Side-chain choices in a minibinder for aspartate racemase

The starting design is a 66-residue minibinder modelled against aspartate racemase from Thermococcus litoralis.

Target sequence: MEKVIGILGGMGPLATVDLFKRIVLKTPAKKDQDHPRIIIYNNPKIPDRTAYILGKGENPLPELIDSAKKLEKWGADFIIMPCNTAHYFADEIQKAIKIPLINMIEETASYVEALGVKRVGILATTGTIVSGIYQKALKKRGIEALIPSEKDQEKS

Starting binder: RKIRILAFRSGDDPTAILVVDSDDFDIDDVDYDGDDVVEVDVDSEADFLLTILMLNGRFSKLLYNN

A model of the two together, with the target as the first chain:
């Protein structure tokens, strides 16, 4: 039986719209009924992830867990989050639900590992770098993470 | 905004450059040697997520796995 996609969104709302659009466009479908079922919880009330990680904001984890539980209750078979920084909380969210939360960071690290490389340079927003999510996932696989200088990191 | 994965090799010690959700990084300044670059052209965080799932063969398995 075909699985139901849960999108834990609102981080930001436009990224959520973009993900939905891309799933539709990339689905090889001849008719509407060939498309997967998608449940979207667009929750822009989830506190800012980067602000919290930097010690400056409200903890987003309670809202993330509540949103994931709602998607599960509504019938999602797995959850994806179109937000890198939200994956800082991925392990804690996963503990609260029975369905898989797809960890984009782990998926990326697995792909990079399959390329056979031993060092990876990370060029990302300051929030993503400070969160350490990619560095941790790469280190777990024996891959060294190289971070550009603080000047390059803070250009945004 | 562009998000790329670049990989390059140096001697016995392969090196890759991973570019994720960067607005202002110019990856053309990355020094690399020869044809060891793996490039995944994406233009948003959502495109990156979906592209990685497809490259790993995960998207199809997640949708149609029991």
């Amino acid at each position: 039986m075909e699985k139901v996609i849960g999108i834990l969104g609102g981080m930001g709302p436009l990224a959520t719209v973009d993900l939905f659009k891309r799933i539709v466009l990339k689905t090889p479908a001849k008719k509407d009924q060939d498309h997967p079922r998608i449940i979207i919880y667009n929750n822009p009330k989830i506190p800012d992830r980067t602000a919290y990680i930097l010690g400056k904001g409200e903890n987003p984890l309670p809202e993330l867990i509540d949103s994931a539980k709602k998607l599960e209750k509504w019938g999602a078979d797995f959850i994806i989050m179109p937000c890198n920084t939200a994956h800082y909380f991925a392990d804690e969210i996963q503990k609260a639900i029975k369905i898989p939360l797809i960890n984009m960071i782990e998926e990326t690290a697995s792909y990079v590992e399959a390329l056979g490389v031993k060092r990876v340079g990370i060029l990302a927003t300051t929030g993503t770098i400070v969160s350490g999510i990619y560095q941790k996932a790469l280190k777990k696989r024996g891959i060294e993470a190289l971070i550009p200088s603080e000047k390059d990191q803070e250009k945004s | 905004r562009k998000i790329r994965i670049l990989a390059f090799r140096s001697g016995d010690d392969p090196t890759a450059i991973l570019v994720v959700d960067s607005d202002d990084f110019d990856i053309d300044d990355v020094d690399y040697d020869g044809d060891d670059v793996v490039e995944v052209d994406v233009d948003s965080e959502a495109d990156f997520l979906l592209t990685i799932l497809m490259l790993n063969g995960r998207f199809s398995k997640l949708l149609y796995n029991n």

The binder's second strand pairs with the target's backbone from Lys118 to Leu123. Its first helix lies among target Leu19, Arg22, Ile80, Met104 and Glu107, while its second reaches target Ile5, Ile23 and Phe78. Nothing here is measured: the structures are predictions, and each effect comes from comparing computed interfaces.

Each variant is compared with the baseline, the best design up to that point. Substituted residues always belong to the binder, and the partners they touch belong to the target.

Q: Leu18 rests against target Thr108 and Tyr134, Ser44 hydrogen-bonds to Asp18, and Arg58 forms a salt bridge with Glu107. What happens with Leu18→Gln, Ser44→Pro and Arg58→Ser?

A: The modelled interface deteriorates, and the variant cannot be placed reliably. Lost hydrophobic packing, a lost hydroxyl and a lost charge could each contribute.

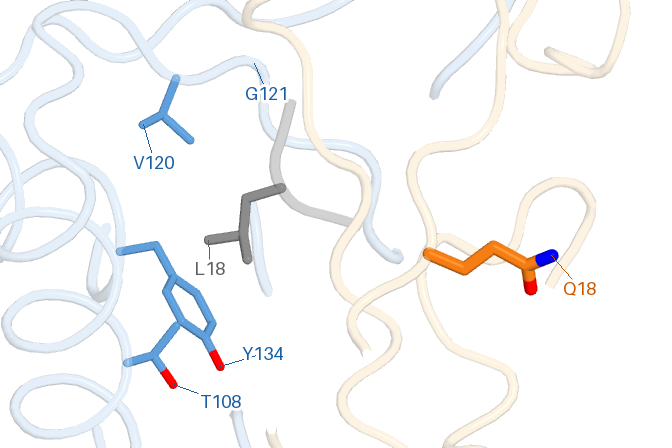
Leu18→Gln laid onto the earlier pose near target Thr108, Val120, Gly121 and Tyr134, with the old side chain gray, the new one orange and target residues blue. In every panel, a dashed line is a polar contact in that particular model; the text counts only contacts that most of the models share.

Q: Pro14 touches target Val117 and bonds through its backbone to Lys118, while Leu50 lies against Arg22, Ile23 and Lys26. How do Pro14→Gly and Leu50→Lys fare?

A: The pair is predicted to be damaging and leaves the pose uncertain. Glycine may loosen the strand, and lysine would bring positive charge close to target Arg22 and Lys26.

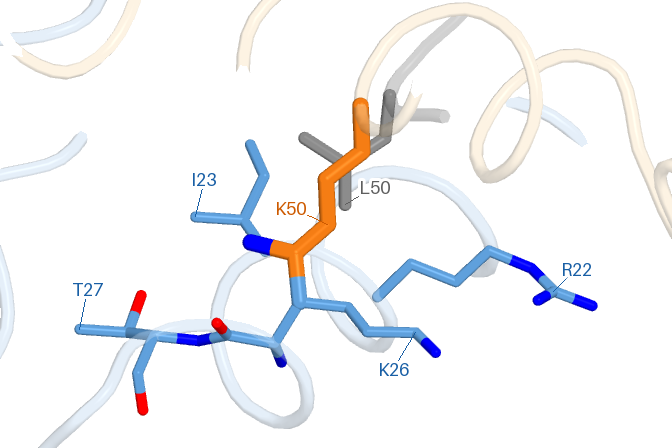
Leu50→Lys beside target Arg22, Ile23, Lys26 and Thr27.

Q: What follows from Asp24→Leu, at a loop position with no lasting target contact, together with Ile52→Asn, where isoleucine leans on target Glu107?

A: Here the modelled interface deteriorates, with no dependable pose to inspect. Asparagine is more polar and less suited to a helix than isoleucine, which may matter, although the loop substitution could also be responsible.

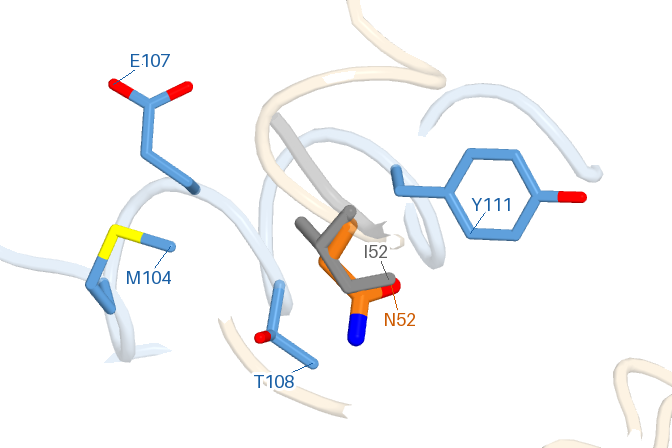
Ile52→Asn with target Met104, Glu107, Thr108 and Tyr111.

Q: Leu49 sits against target Ile80 and Met104, and Leu55 against Tyr111. What do Leu49→Arg and Leu55→Phe do?

A: They are predicted to be damaging, and the binder's placement becomes unclear. A charged arginine among hydrophobic partners is a plausible cause, but its effect cannot be separated from that of the phenylalanine.

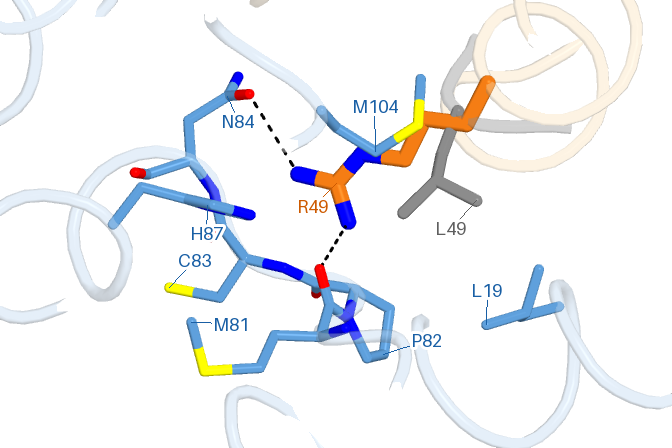
Leu49→Arg among target Leu19, Met81, Pro82, Cys83, Asn84, His87 and Met104.

Q: Phe59, in the second helix, contacts target Ile23. What is the effect of Phe59→Trp?

A: The modelled interface improves. Tryptophan keeps Ile23 and also reaches target Ile5, Phe78 and Ile80, while binder Leu53 gains contact with Ile102. The larger ring probably fills a hydrophobic hollow more completely. Trp59 enters the baseline.

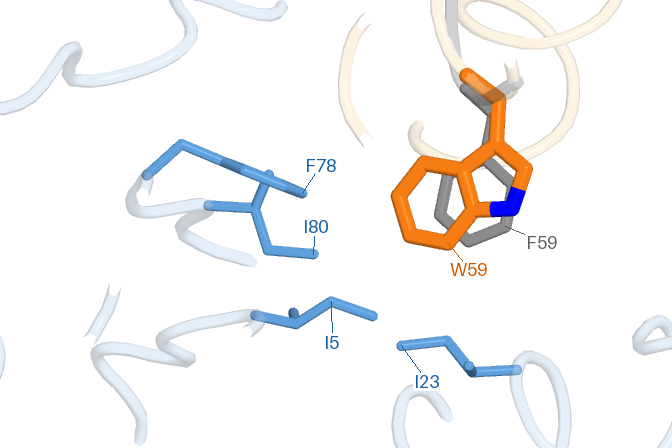
Phe59→Trp with target Ile5, Ile23, Phe78 and Ile80.

Q: Neither Ile3, in the first strand, nor Val30, in a loop, is in consistent contact with the target. What comes of Ile3→Phe and Val30→Phe?

A: This variant is predicted to be strongly advantageous, and both substitutions are carried forward. Phe30 settles against target Pro148, while Phe3 only grazes Asn84. Binder Glu45 gains Pro82, and Leu49 loses Leu19. An aromatic ring against proline is a reasonable source of the gain, though neither substitution is tested alone.

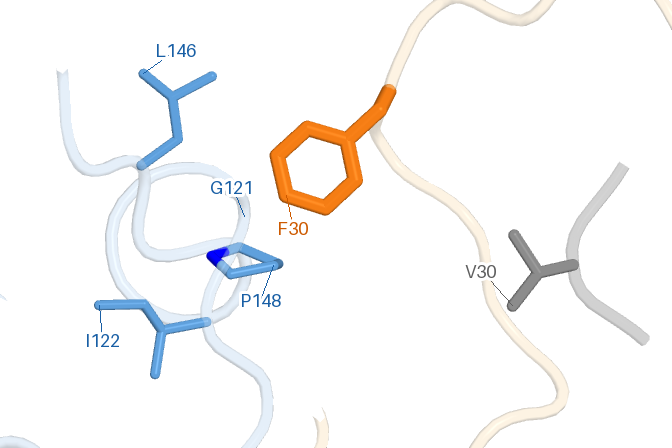
Val30→Phe near target Gly121, Ile122, Leu146 and Pro148, with the old binder laid onto the new pose.

Q: Arg9 touches target Leu115, Ile17 touches Leu123, and Glu45 lies along Pro82 to Asn84, hydrogen-bonding to the side chain and backbone of Asn84. How does the design respond to Arg9→Glu, Ile17→Ala and Glu45→Tyr?

A: Its modelled interface deteriorates. Glu9 has no stable partner, Ala17 merely brushes Gly121, and Tyr45 keeps the packing but loses the bond to the Asn84 backbone. Elsewhere, the binder's salt bridges to Arg119 and Lys26 disappear. These losses probably add up.

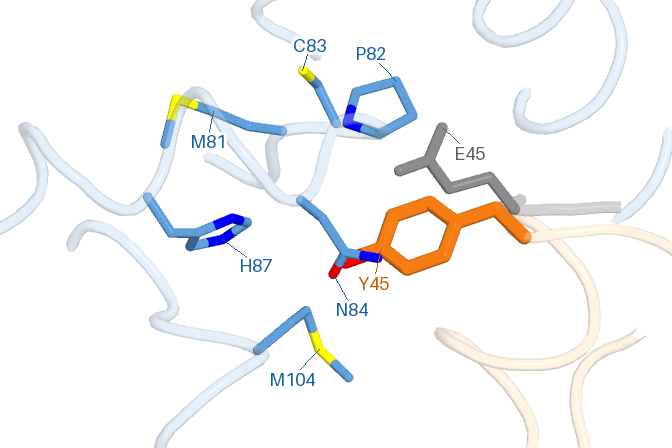
Glu45→Tyr beside target Met81, Pro82, Cys83, Asn84, His87 and Met104.

Q: Leu18 meets target Thr108 and Tyr134, with backbone bonds to Gly121 and Leu123, while Ser22 skims Leu123. What about Leu18→Ile with Ser22→Val?

A: The combination is predicted to be damaging. Yet Ile18 keeps those contacts and adds Val112 and Val120, and Val22 lies along Leu123, Ala124 and Thr125. Binder Pro14, Phe48 and Ile52 lose some packing, so the binder may be shifting, but the local contacts do not explain the result.

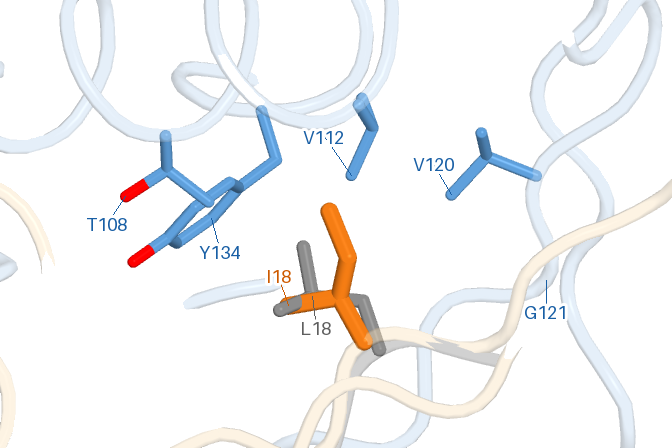
Leu18→Ile among target Thr108, Val112, Val120, Gly121 and Tyr134.

Q: With Leu18 again against target Thr108 and Tyr134, and loop residue Phe25 against Leu123, what do Leu18→Phe and Phe25→Asn bring?

A: The modelled interface deteriorates sharply. Phe18 loses the leucine's packing and its backbone bond to Leu123, Asn25 no longer engages the target, and the bond from binder Pro14 to Lys118 goes too. The ring may be too bulky for close strand pairing, and uncovering target Leu123 could add to the cost.

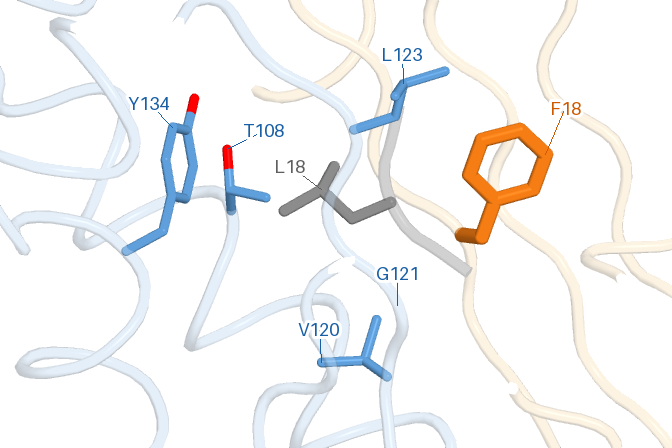
Leu18→Phe with target Thr108, Val120, Gly121, Leu123 and Tyr134.

Q: Ala46, early in the first helix, nestles against target Asp18 and Leu19. What does Ala46→Ser do?

A: It is predicted to be tolerated, and the baseline stands. Serine keeps both partners and hydrogen-bonds to the backbone of target Ala15, while binder Leu50 and Ile52 lose some packing. A small hydroxyl apparently fits without a net benefit.

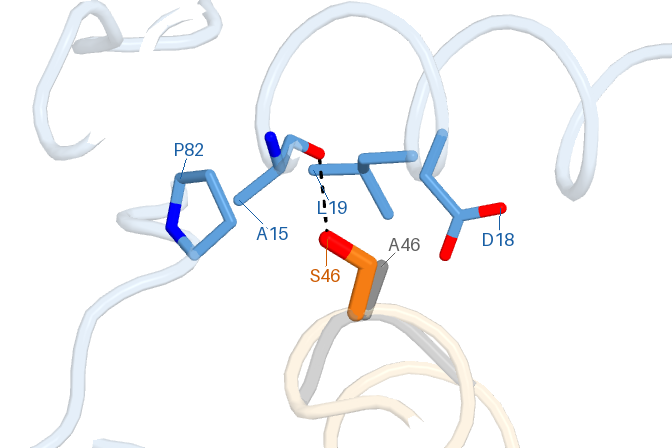
Ala46→Ser near target Ala15, Asp18, Leu19 and Pro82.

Q: What if Ala46→Trp, at the same site against target Asp18 and Leu19, comes with Asp29→His, at a loop position lacking a regular partner?

A: The prediction is severely damaging, and no trustworthy pose emerges. A space that accepts alanine or serine may be too tight for tryptophan, although a contribution from His29 cannot be excluded.

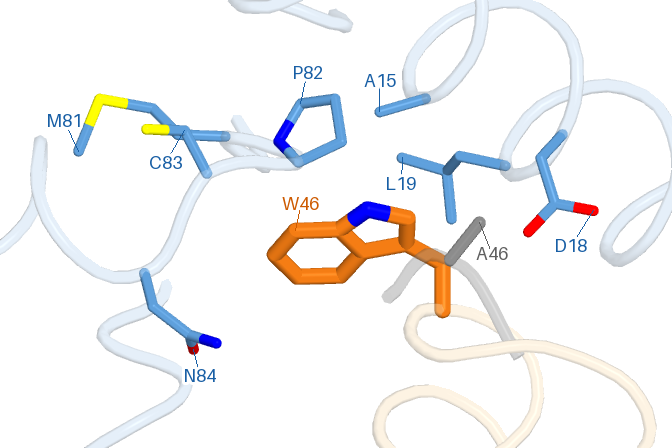
Ala46→Trp amid target Ala15, Asp18, Leu19, Met81, Pro82, Cys83 and Asn84.

Q: Ala16 touches target Val117 and pairs with the backbone of Arg119 and Gly121. How does Ala16→Asn turn out?

A: The modelled interface deteriorates greatly. Asn16 retains those contacts and adds Val120, but binder Pro14 loses its bond to Lys118, and Ile5 and Glu45 lose some packing. A larger, polar amide among valines probably pays for shedding water and disturbs the neighboring strand pairing.

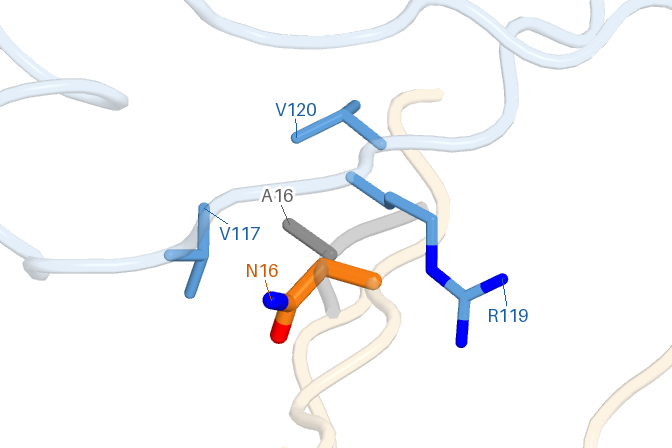
Ala16→Asn beside target Val117, Arg119 and Val120.

Q: Ala7 lightly touches target Leu115, Pro14 lies on Val117 and Lys118 with backbone bonds to Lys118 and Arg119, and Thr15 rests on Arg119. What results from Ala7→Val, Pro14→Val and Thr15→Ser?

A: Together they are predicted to be advantageous, and all three join the baseline. Val14 contacts Gly116 and Val117 and keeps the bond to Lys118, while Val7 and Ser15 make only glancing contacts. Binder Tyr32 gains a hydrogen bond to the Gly121 backbone, though Phe48 and Ile52 lose some packing. Valine suits a strand better than proline, which may help, but the contacts single out no cause.

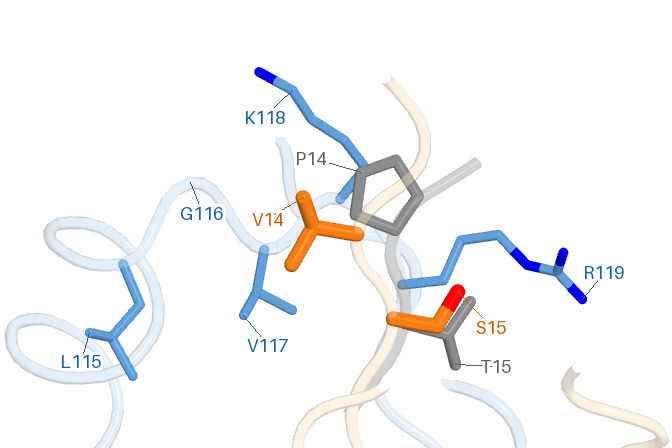
Pro14→Val and Thr15→Ser along target Leu115, Gly116, Val117, Lys118 and Arg119.

Q: Leu18 still meets target Thr108 and Tyr134, Asp21 touches Thr125, and Asn65 touches Lys3. Where do Leu18→Ile, Asp21→Gly and Asn65→Gly lead?

A: The modelled interface holds roughly level, so none is kept. Ile18 trades those partners for Val120 while preserving its backbone bonds, Gly21 hardly reaches Thr125, and Gly65 loses Lys3. Isoleucine can apparently serve in this setting, perhaps because the strand stays paired.

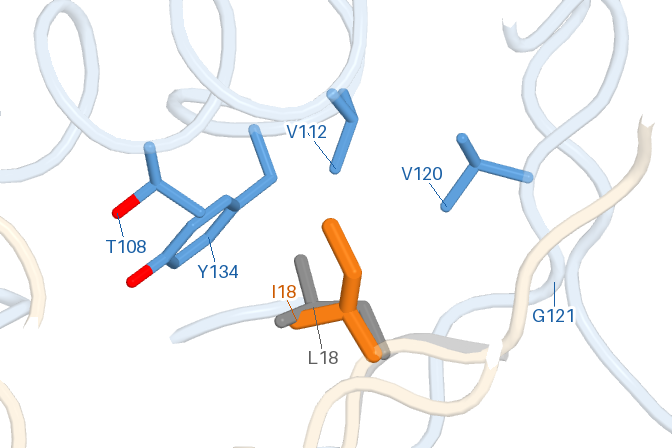
Leu18→Ile near target Thr108, Val112, Val120, Gly121 and Tyr134.

Q: What does Asn65→Gly do alone, given that the asparagine lies against target Lys3?

A: It is predicted to be tolerated, leaving the baseline unchanged. The Lys3 contact disappears, and binder Leu50 picks up Lys26. This side chain near the binder's end seems to contribute little.

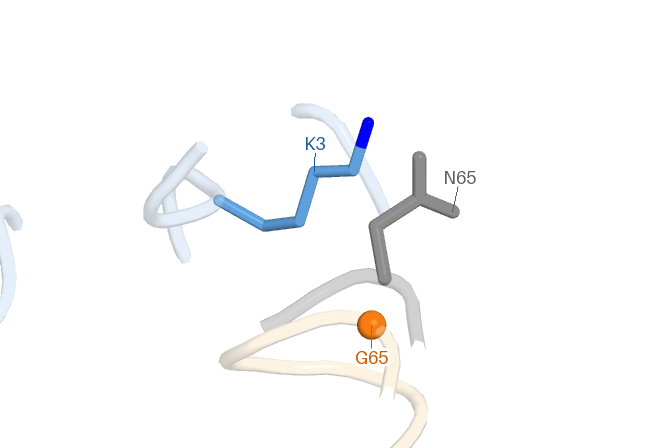
Asn65→Gly next to target Lys3.

Q: Ser22 makes only faint contact with target Leu123. How does Ser22→Val fare by itself?

A: The modelled interface is essentially unchanged, and serine stays. Valine reaches Ala124 and Thr125 to no evident advantage. Both this substitution and Leu18→Ile are thus tolerated separately on this baseline, so their joint cost earlier may reflect the combination or the different background.

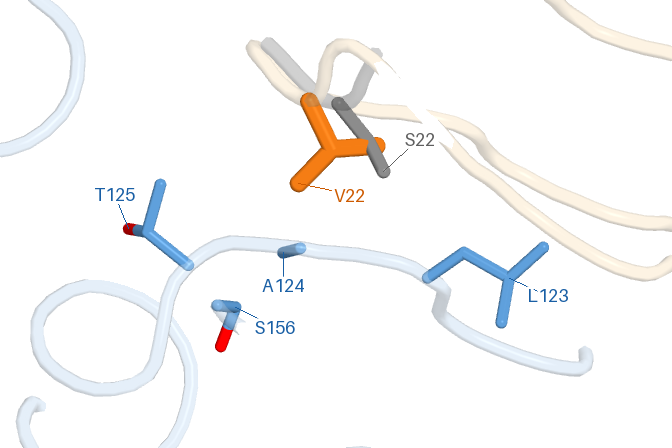
Ser22→Val with target Leu123, Ala124, Thr125 and Ser156.

The best design overall carries Ile3→Phe, Ala7→Val, Pro14→Val, Thr15→Ser, Val30→Phe and Phe59→Trp. Its modelled interface is far better than the starting one and is predicted with confidence.

Final binder: RKFRILVFRSGDDVSAILVVDSDDFDIDDFDYDGDDVVEVDVDSEADFLLTILMLNGRWSKLLYNN

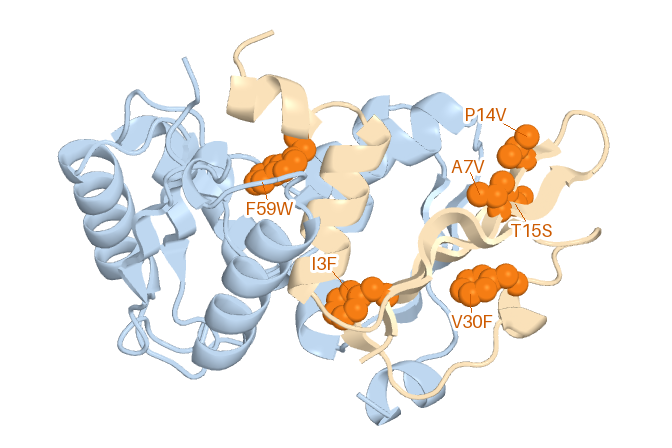
The whole final complex, with the target pale blue, the binder pale orange and side chains that differ from the start as orange spheres.

For this target, the predictions favor a binder strand closely paired with target Lys118 to Leu123, with valine at binder position 14, alanine at 16 and a medium-sized aliphatic residue, preferably leucine, at 18. They favor hydrophobic cover for target Leu123 from binder Ile17, Phe25 and Phe30, the last of which also reaches Leu146 and Pro148 in the final model.

On the helical side, the best-supported preference is tryptophan at binder position 59, against target Ile5, Ile23, Phe78 and Ile80. The favored design also keeps a small residue at 46, hydrophobic side chains at 49, 50 and 52, and polar links from binder Glu45 to target Asn84, Asp47 to Arg22 and Lys26, and Arg58 to Glu107.

The predictions argue most directly against asparagine at binder position 16. From combined substitutions, they also caution against bulky rings at 18 or 46, positive charge at 49 or 50, and replacing hydrophobic contacts with polar amides. Added contacts alone are no guarantee of a better modelled interface.